User: The target is a probable molybdenum cofactor guanylyltransferase from Bacillota.

Target sequence: MARLQACGVIMAGGRSTRMGRNKALLPVGGRRLVEHVADLFRDLFEQVLVSTNEPETYAFLGLPAVADRIPGSGPLGGIEAGLKASRFRAAFFAACDMPLLNRDLIAYLVSLAADHDAVVPRVDGQWETLHAVYTRDALPAVTAQLDSGDFKVARFFPRVRVRAVEEAELARFGPPRRLFFNCNTPQEYEEALRLFGAGPEPPEG

Starting minibinder: MSRLERLHRLIILSFFAGDVDAFRFYFEEFLKTMEEEKDYSEETVNTAESFRMTLKSMKEDKAAEEAGGGSSYSDYLQ

Here is the predicted structure of the unmutated complex.
Amino acid sequence: MARLQACGVIMAGGRSTRMGRNKALLPVGGRRLVEHVADLFRDLFEQVLVSTNEPETYAFLGLPAVADRIPGSGPLGGIEAGLKASRFRAAFFAACDMPLLNRDLIAYLVSLAADHDAVVPRVDGQWETLHAVYTRDALPAVTAQLDSGDFKVARFFPRVRVRAVEEAELARFGPPRRLFFNCNTPQEYEEALRLFGAGPEPPEG
Amino acid sequence: MSRLERLHRLIILSFFAGDVDAFRFYFEEFLKTMEEEKDYSEETVNTAESFRMTLKSMKEDKAAEEAGGGSSYSDYLQ
């Protein structure tokens, strides 16, 4: 299978850091959550990076790490760092706690970036900002927003060409709950255990 | 449910509760149970290693919070 001419960026500064937890390291089927993401990304992308301010924590992945320019700038800082380090115009960014990523959806999102500066799913009026394609053409807006001290990711969207990918489009790849599944609760973690405990390969969407 | 499976669940509950001391306690019981049952399968060993790394990360994050570090990463997602 030919790899996408795009960079994949694993966002390892993720949703769990408010409570001092790092969900990326939790084991599912004898592999860390982030390892499931990394294996998929190695299959899909010509270049794979890890966005983290803790490179030693993720050294076991054997992937280049990129750090935020502005500490404490949240996911927008990681988007800037990933775009700057990408050898490709388009880069796909995913949270490190999404073990059920769909290969076909990712390829579809990347294909839409040819005509847009960002390609972002939207479900029930909410953006999936950490399951999205951003391009280097969005980088000036991202950088300007970081410099202003406004770290909310979607705040730059009005300044660039964003392709919102709505639920009707997403439906052919599966239900949104499955496509954007992440492990935020013990129940969701147990669900991931059941899905990966059945076989030697990750699920395909 | 085996004792290792029960301890696995207790470790995960402790993680989501942010209870580093409980996590450590059940992880130590997990390691002891591995030895007692002679369960050194690749999956079990990898799981134990993942828990060890997670515990280290939790301790580091807790120390950083006590030193006054604290950003709202999830607050910026929209």

Reply: All structures and outcomes here are computed, and none has been measured experimentally.

User: Would you expect F15→I with Y73→I to help this binder engage the target?

Reply: No, they should hinder engagement severely. In the parent sequence, F15 (helix 1) rests against target N22, K23 and L26, and Y73 (helix 4) against G13, G74, P75 and L130. With both rings gone, no reliable pose emerges, and neither replacement can be blamed alone.

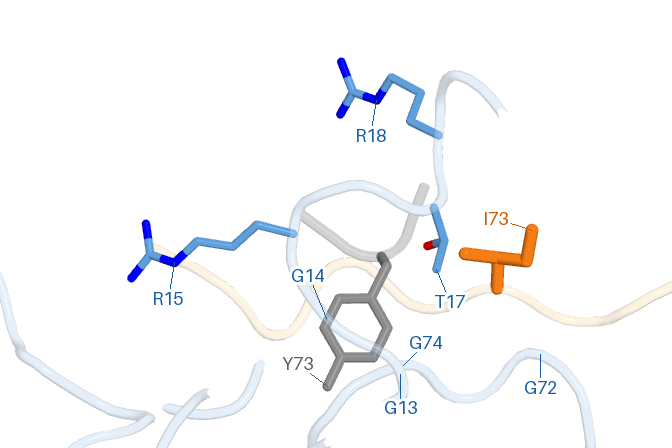
Y73→I overlaid on the earlier pose near target G13, G14 and G74, with the old side chain gray, the new orange and target residues blue. Only one of the repeated predictions is pictured each time, with dashes for its possible hydrogen bonds; the text goes by what most predictions agree on, which may be fewer bonds.

User: Say whether S57→Q hurts or helps binding.

Reply: Neither, as predicted. In helix 3, serine only grazes target N22 and L25. The longer glutamine hydrogen-bonds to N22, but to little effect, so the parent sequence stays.

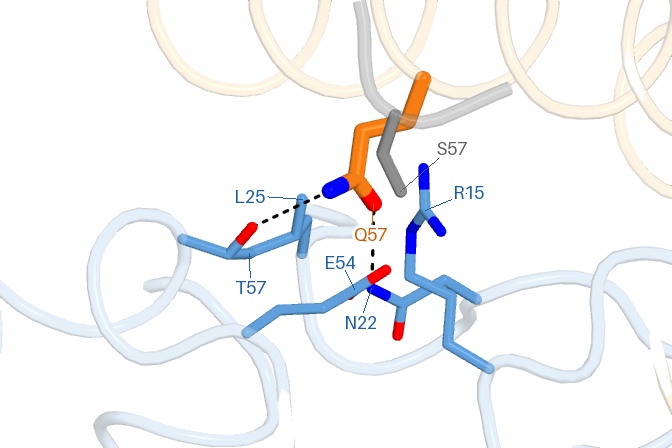
S57→Q beside target R15, N22 and L25.

User: Say whether I12→W raises binding.

Reply: It doesn't; predicted binding falls sharply. I12 in helix 1 fits against target L26 and Y189. Tryptophan yields no dependable pose, probably because it is too bulky for that space.

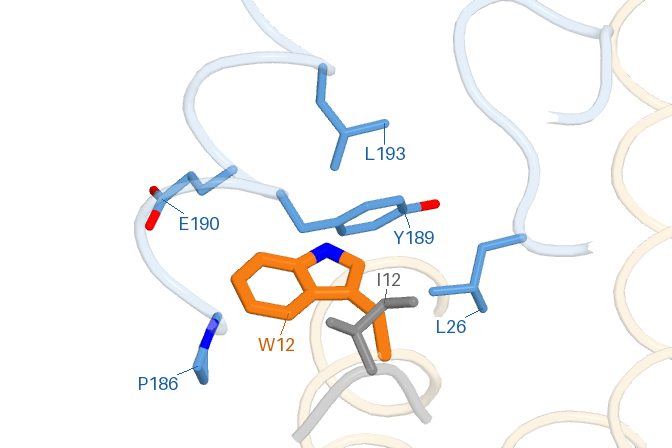
I12→W with target L26, P186 and Y189.

User: Would you expect E49→Y with M58→E to help?

Reply: No, they should hinder engagement. In helix 3, either residue at 49 merely brushes target R32. M58 has no steady contact, whereas glutamate packs against target M19 and hydrogen-bonds to its backbone. The binder shifts, however, and its M53 leaves target L25 and F60 while its Y76 leaves K152. Those losses may outweigh the gains.

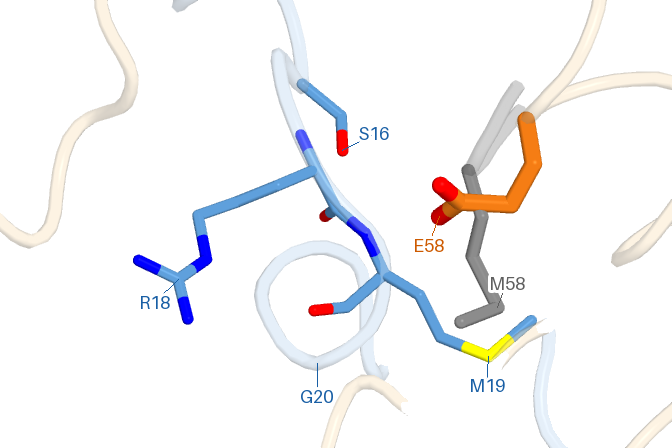
M58→E near target R18, M19 and G20.

User: Does M58→S hurt or help?

Reply: Neither, in the predictions. Serine also reaches target M19, and the pose again moves. Binder H8 gains target L193, but M53 loses target L25, among other exchanges that seem to cancel out.

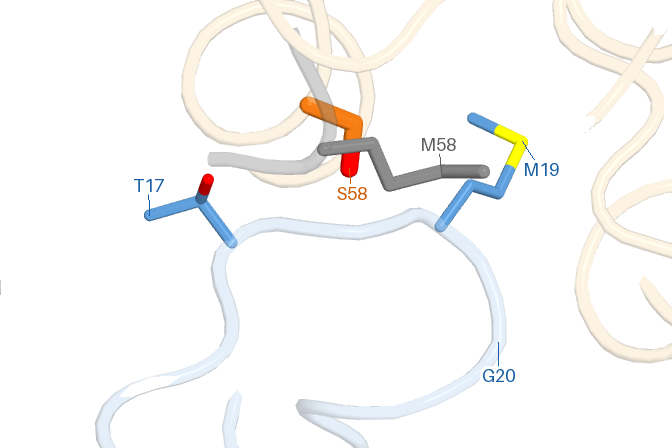
M58→S near target T17, M19 and G20.

User: Say whether S50→A raises binding.

Reply: It is predicted to, and this mutant becomes the parent sequence. Alanine keeps serine's contact with target P27 and adds R32. A methyl group plausibly suits the nonpolar proline ring better than a hydroxyl, and alanine should also steady helix 3.

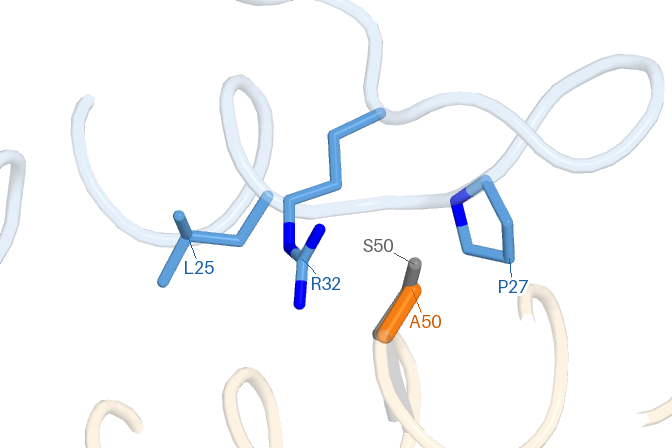
S50→A with target L25, P27 and R32.

User: Would you expect F16→S to help engagement?

Reply: No, it should hinder it greatly. From helix 1, F16 spans target L26, N184, T185, P186 and Y189. Serine retains only P186, and binder L13 loses its hold on that proline. A small polar group apparently cannot cover this broad patch.

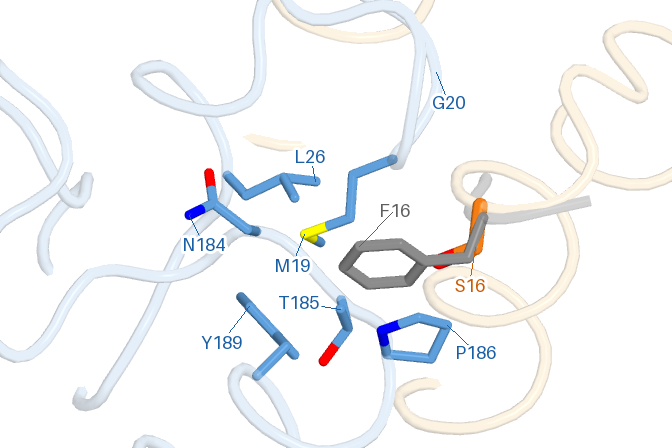
F16→S with target L26, N184, P186 and Y189.

User: Say whether T47→A hurts or helps.

Reply: It hurts predicted binding badly. Both residues pack against target P27 from helix 3, so the contacts don't explain the drop.

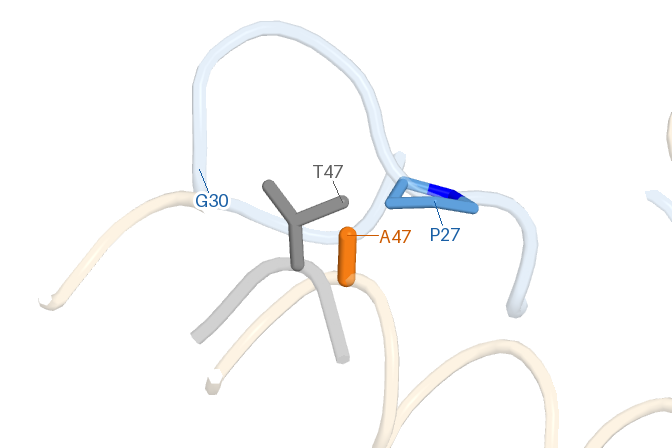
T47→A beside target P27 and G30.

User: Does M53→W raise binding?

Reply: It doesn't; modelled binding is lower. Methionine in helix 3 lies against target F60, while tryptophan loses that contact and just skims L25 and R32. A flexible chain probably settles here more easily than a rigid ring system.

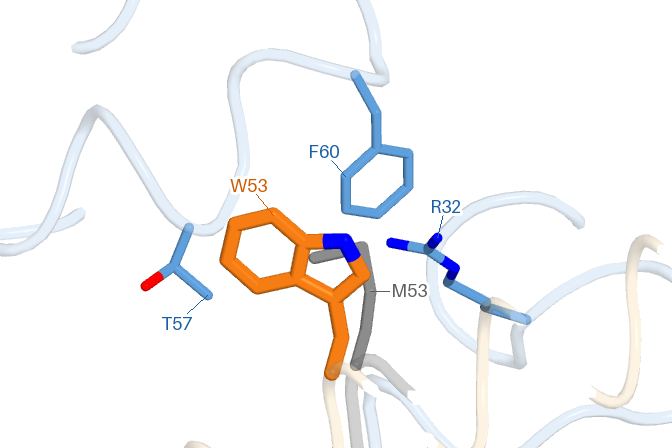
M53→W near target R32, T57 and F60.

User: Would you expect N46→K with S74→T to help?

Reply: No, they should hinder engagement. In helix 3, lysine keeps asparagine's contact with target G30 but brings positive charge close to R31. In helix 4, either residue at 74 only grazes the target around T17. Repulsion is a plausible cause, though this mutant doesn't isolate it.

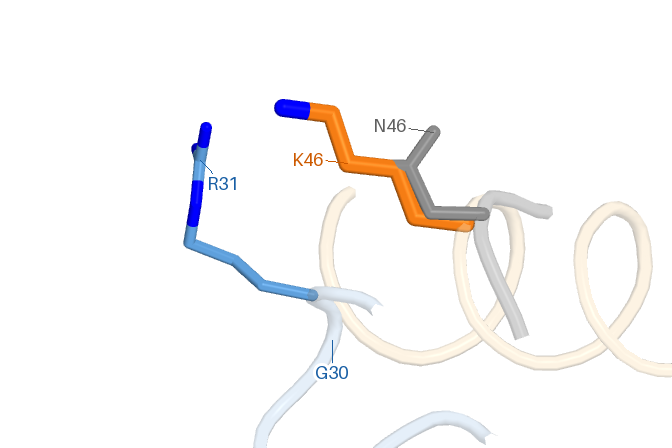
N46→K beside target G30 and R31.

User: Say whether T47→V hurts or helps.

Reply: It is predicted to hurt. Valine still meets target P27, although binder E43 loses target G29. Valine mimics threonine's shape and costs less than alanine, suggesting that both the branched shape and the hydroxyl matter.

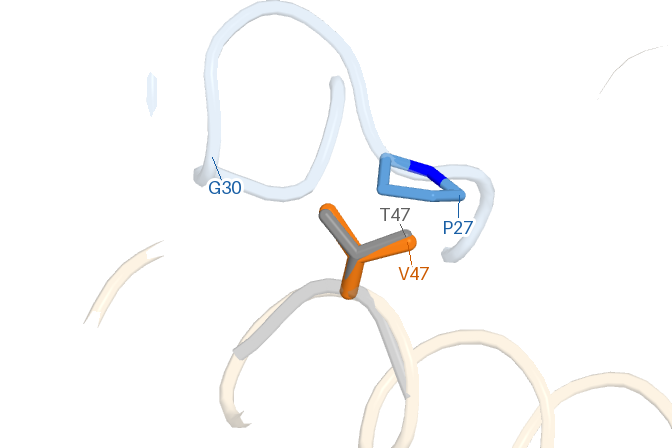
T47→V beside target P27 and G30.

User: Say whether T54→I raises binding.

Reply: It does in the predictions, making this mutant the parent sequence. Threonine in helix 3 hydrogen-bonds to the backbone of target L25. Isoleucine gives up that bond and packs against L25 and L26, so hydrophobic contact with these leucines appears to be worth more.

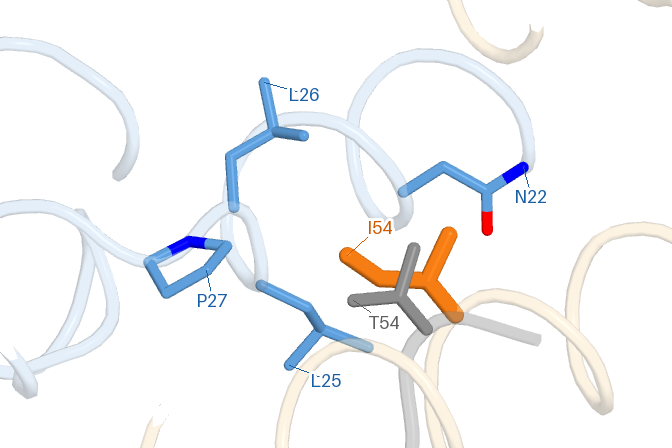
T54→I with target L25, L26 and P27.

User: Would you expect F51→R to help?

Reply: No, it should weaken engagement greatly. F51 in helix 3 packs against target P27, which arginine hardly reaches. Binder H8 and L77 also lose hydrogen bonds to target Y189 and T129. A charged chain likely substitutes poorly for an aromatic face against proline.

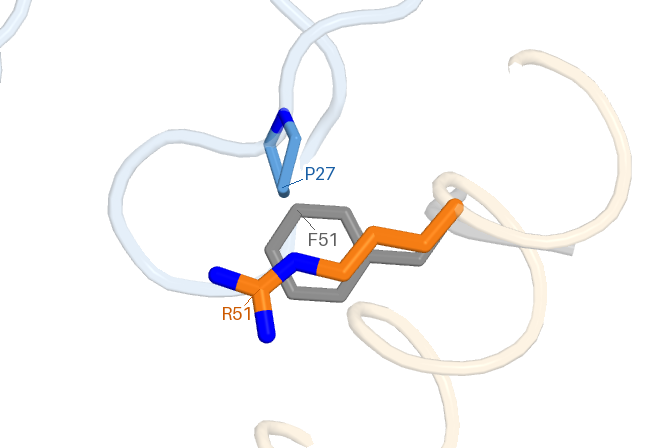
F51→R beside target P27.

User: Does Y73→W hurt or help?

Reply: Neither; predicted binding holds level. Tryptophan keeps tyrosine's contacts with target G13, G74 and P75 and adds M11 and L130, while binder L77 loses target P75. This glycine-lined site seems to accept either ring, and tyrosine stays.

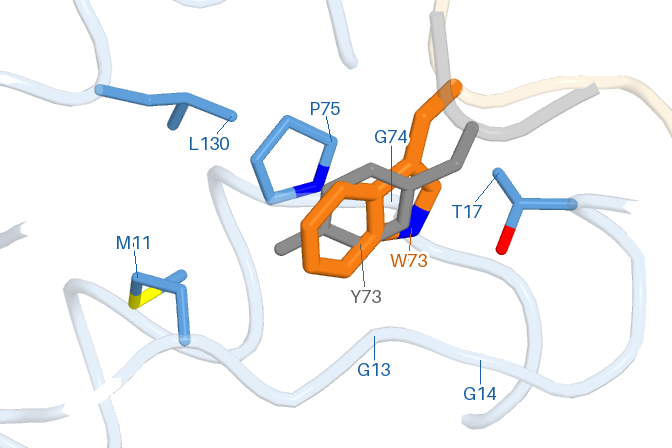
Y73→W with target M11, G13, G74, P75 and L130.

User: Say whether S72→Q raises binding.

Reply: It doesn't; computed binding is flat. This loop serine only brushes target S16, and glutamine finds no lasting partner, so little seems at stake.

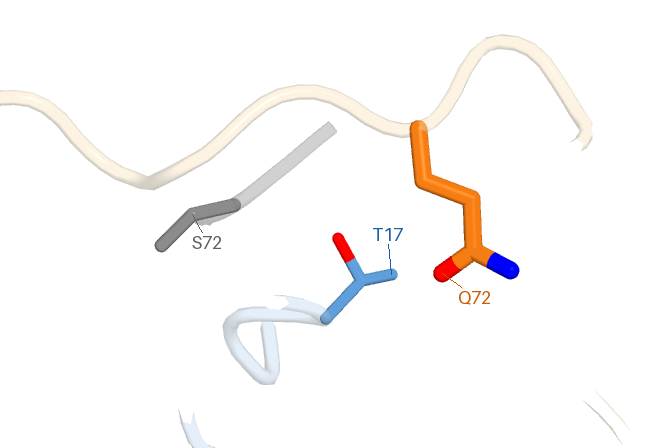
S72→Q near target T17, with the old binder overlaid on the new pose.

User: Would you expect E43→Y with S57→Q to help?

Reply: Yes, they should help, and both enter the parent sequence. In helix 3, E43 touches only target G29, while tyrosine extends over G29, G30, A198, G199 and P200, loops that plausibly suit a flat ring. Serine 57 now hydrogen-bonds to target R21 and N22; glutamine keeps the N22 bond and packs against R15. S57→Q alone was neutral, which points toward tyrosine, but that was in an earlier parent sequence, so the credit remains uncertain.

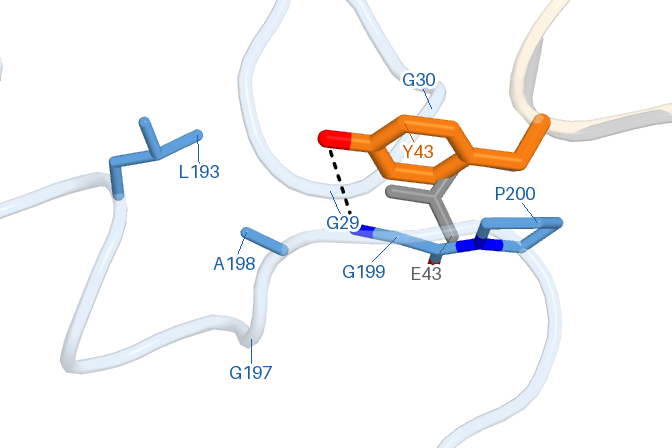
E43→Y with target G29, G30, A198, G199 and P200.

User: Say whether F15→M with S71→H hurts or helps.

Reply: The pair is expected to hurt. F15 packs against target R21, N22, K23 and L26, and its backbone hydrogen-bonds to R21. Methionine keeps only N22 and L26. Either residue at loop position 71 just grazes target S16, so the lost ring is the likelier cause, though unproven here.

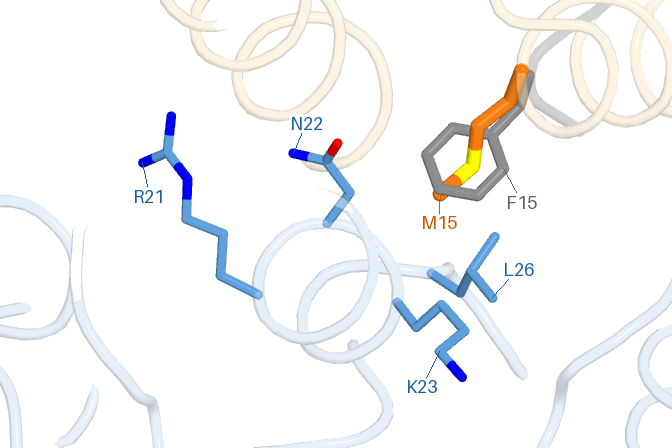
F15→M with target R21, N22, K23 and L26.

User: Does F15→V raise binding?

Reply: It doesn't; it lowers predicted binding. Of the ring's partners, valine only skims target L26. New salt bridges from binder E60 and D61 to target R21 fail to compensate. This lone replacement suggests that the ring matters, consistent with the isoleucine and methionine mutants.

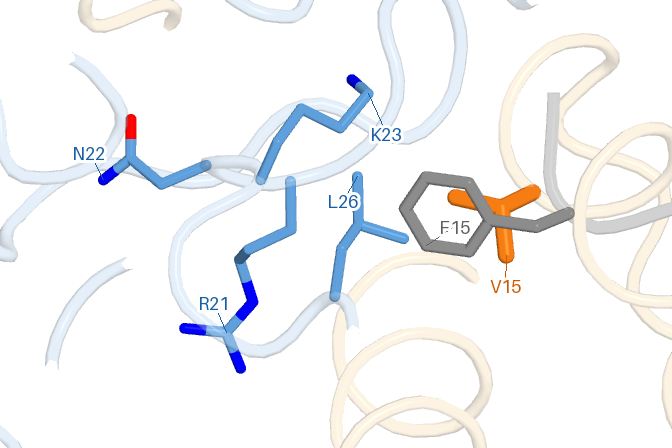
F15→V with target R21, N22, K23 and L26.

User: Which design is best overall, and what does this target want?

Reply: The best carries E43→Y, S50→A, T54→I and S57→Q. Its modelled interface is confident, and its predicted binding is far better than the starting design's.

Final sequence: MSRLERLHRLIILSFFAGDVDAFRFYFEEFLKTMEEEKDYSEYTVNTAEAFRMILKQMKEDKAAEEAGGGSSYSDYLQ

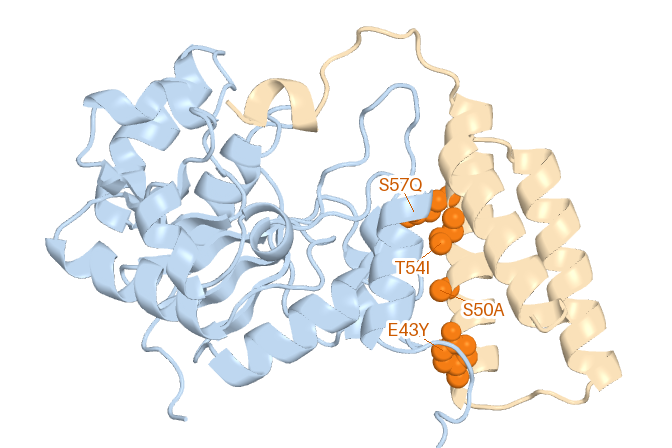
The final complex, with the target pale blue, the binder pale orange and the changed side chains as orange spheres.

The predictions favor close, largely nonpolar packing. In binder helix 1, they favor aromatic F15 against target R21 to K23 and L26, aromatic F16 over N184 to P186 and Y189, and moderately sized I12 against Y189.

In helix 3, they favor T47, small A50 and aromatic F51 around target P27, flexible M53 by F60, and hydrophobic I54 on L25 and L26. Y43 over the target's glycine-containing loops is favored together with Q57.

In helix 4, position 73 takes tyrosine or tryptophan against target G13, G74 and P75. Binder Y76, L77 and Q78 also sit in the interface, as do H8 and R9, but none was varied.

The predictions disfavor removing the rings at binder 15, 16 or 51, tryptophan at 12 or 53, alanine or valine at 47, and possibly positive charge at 46 near target R31.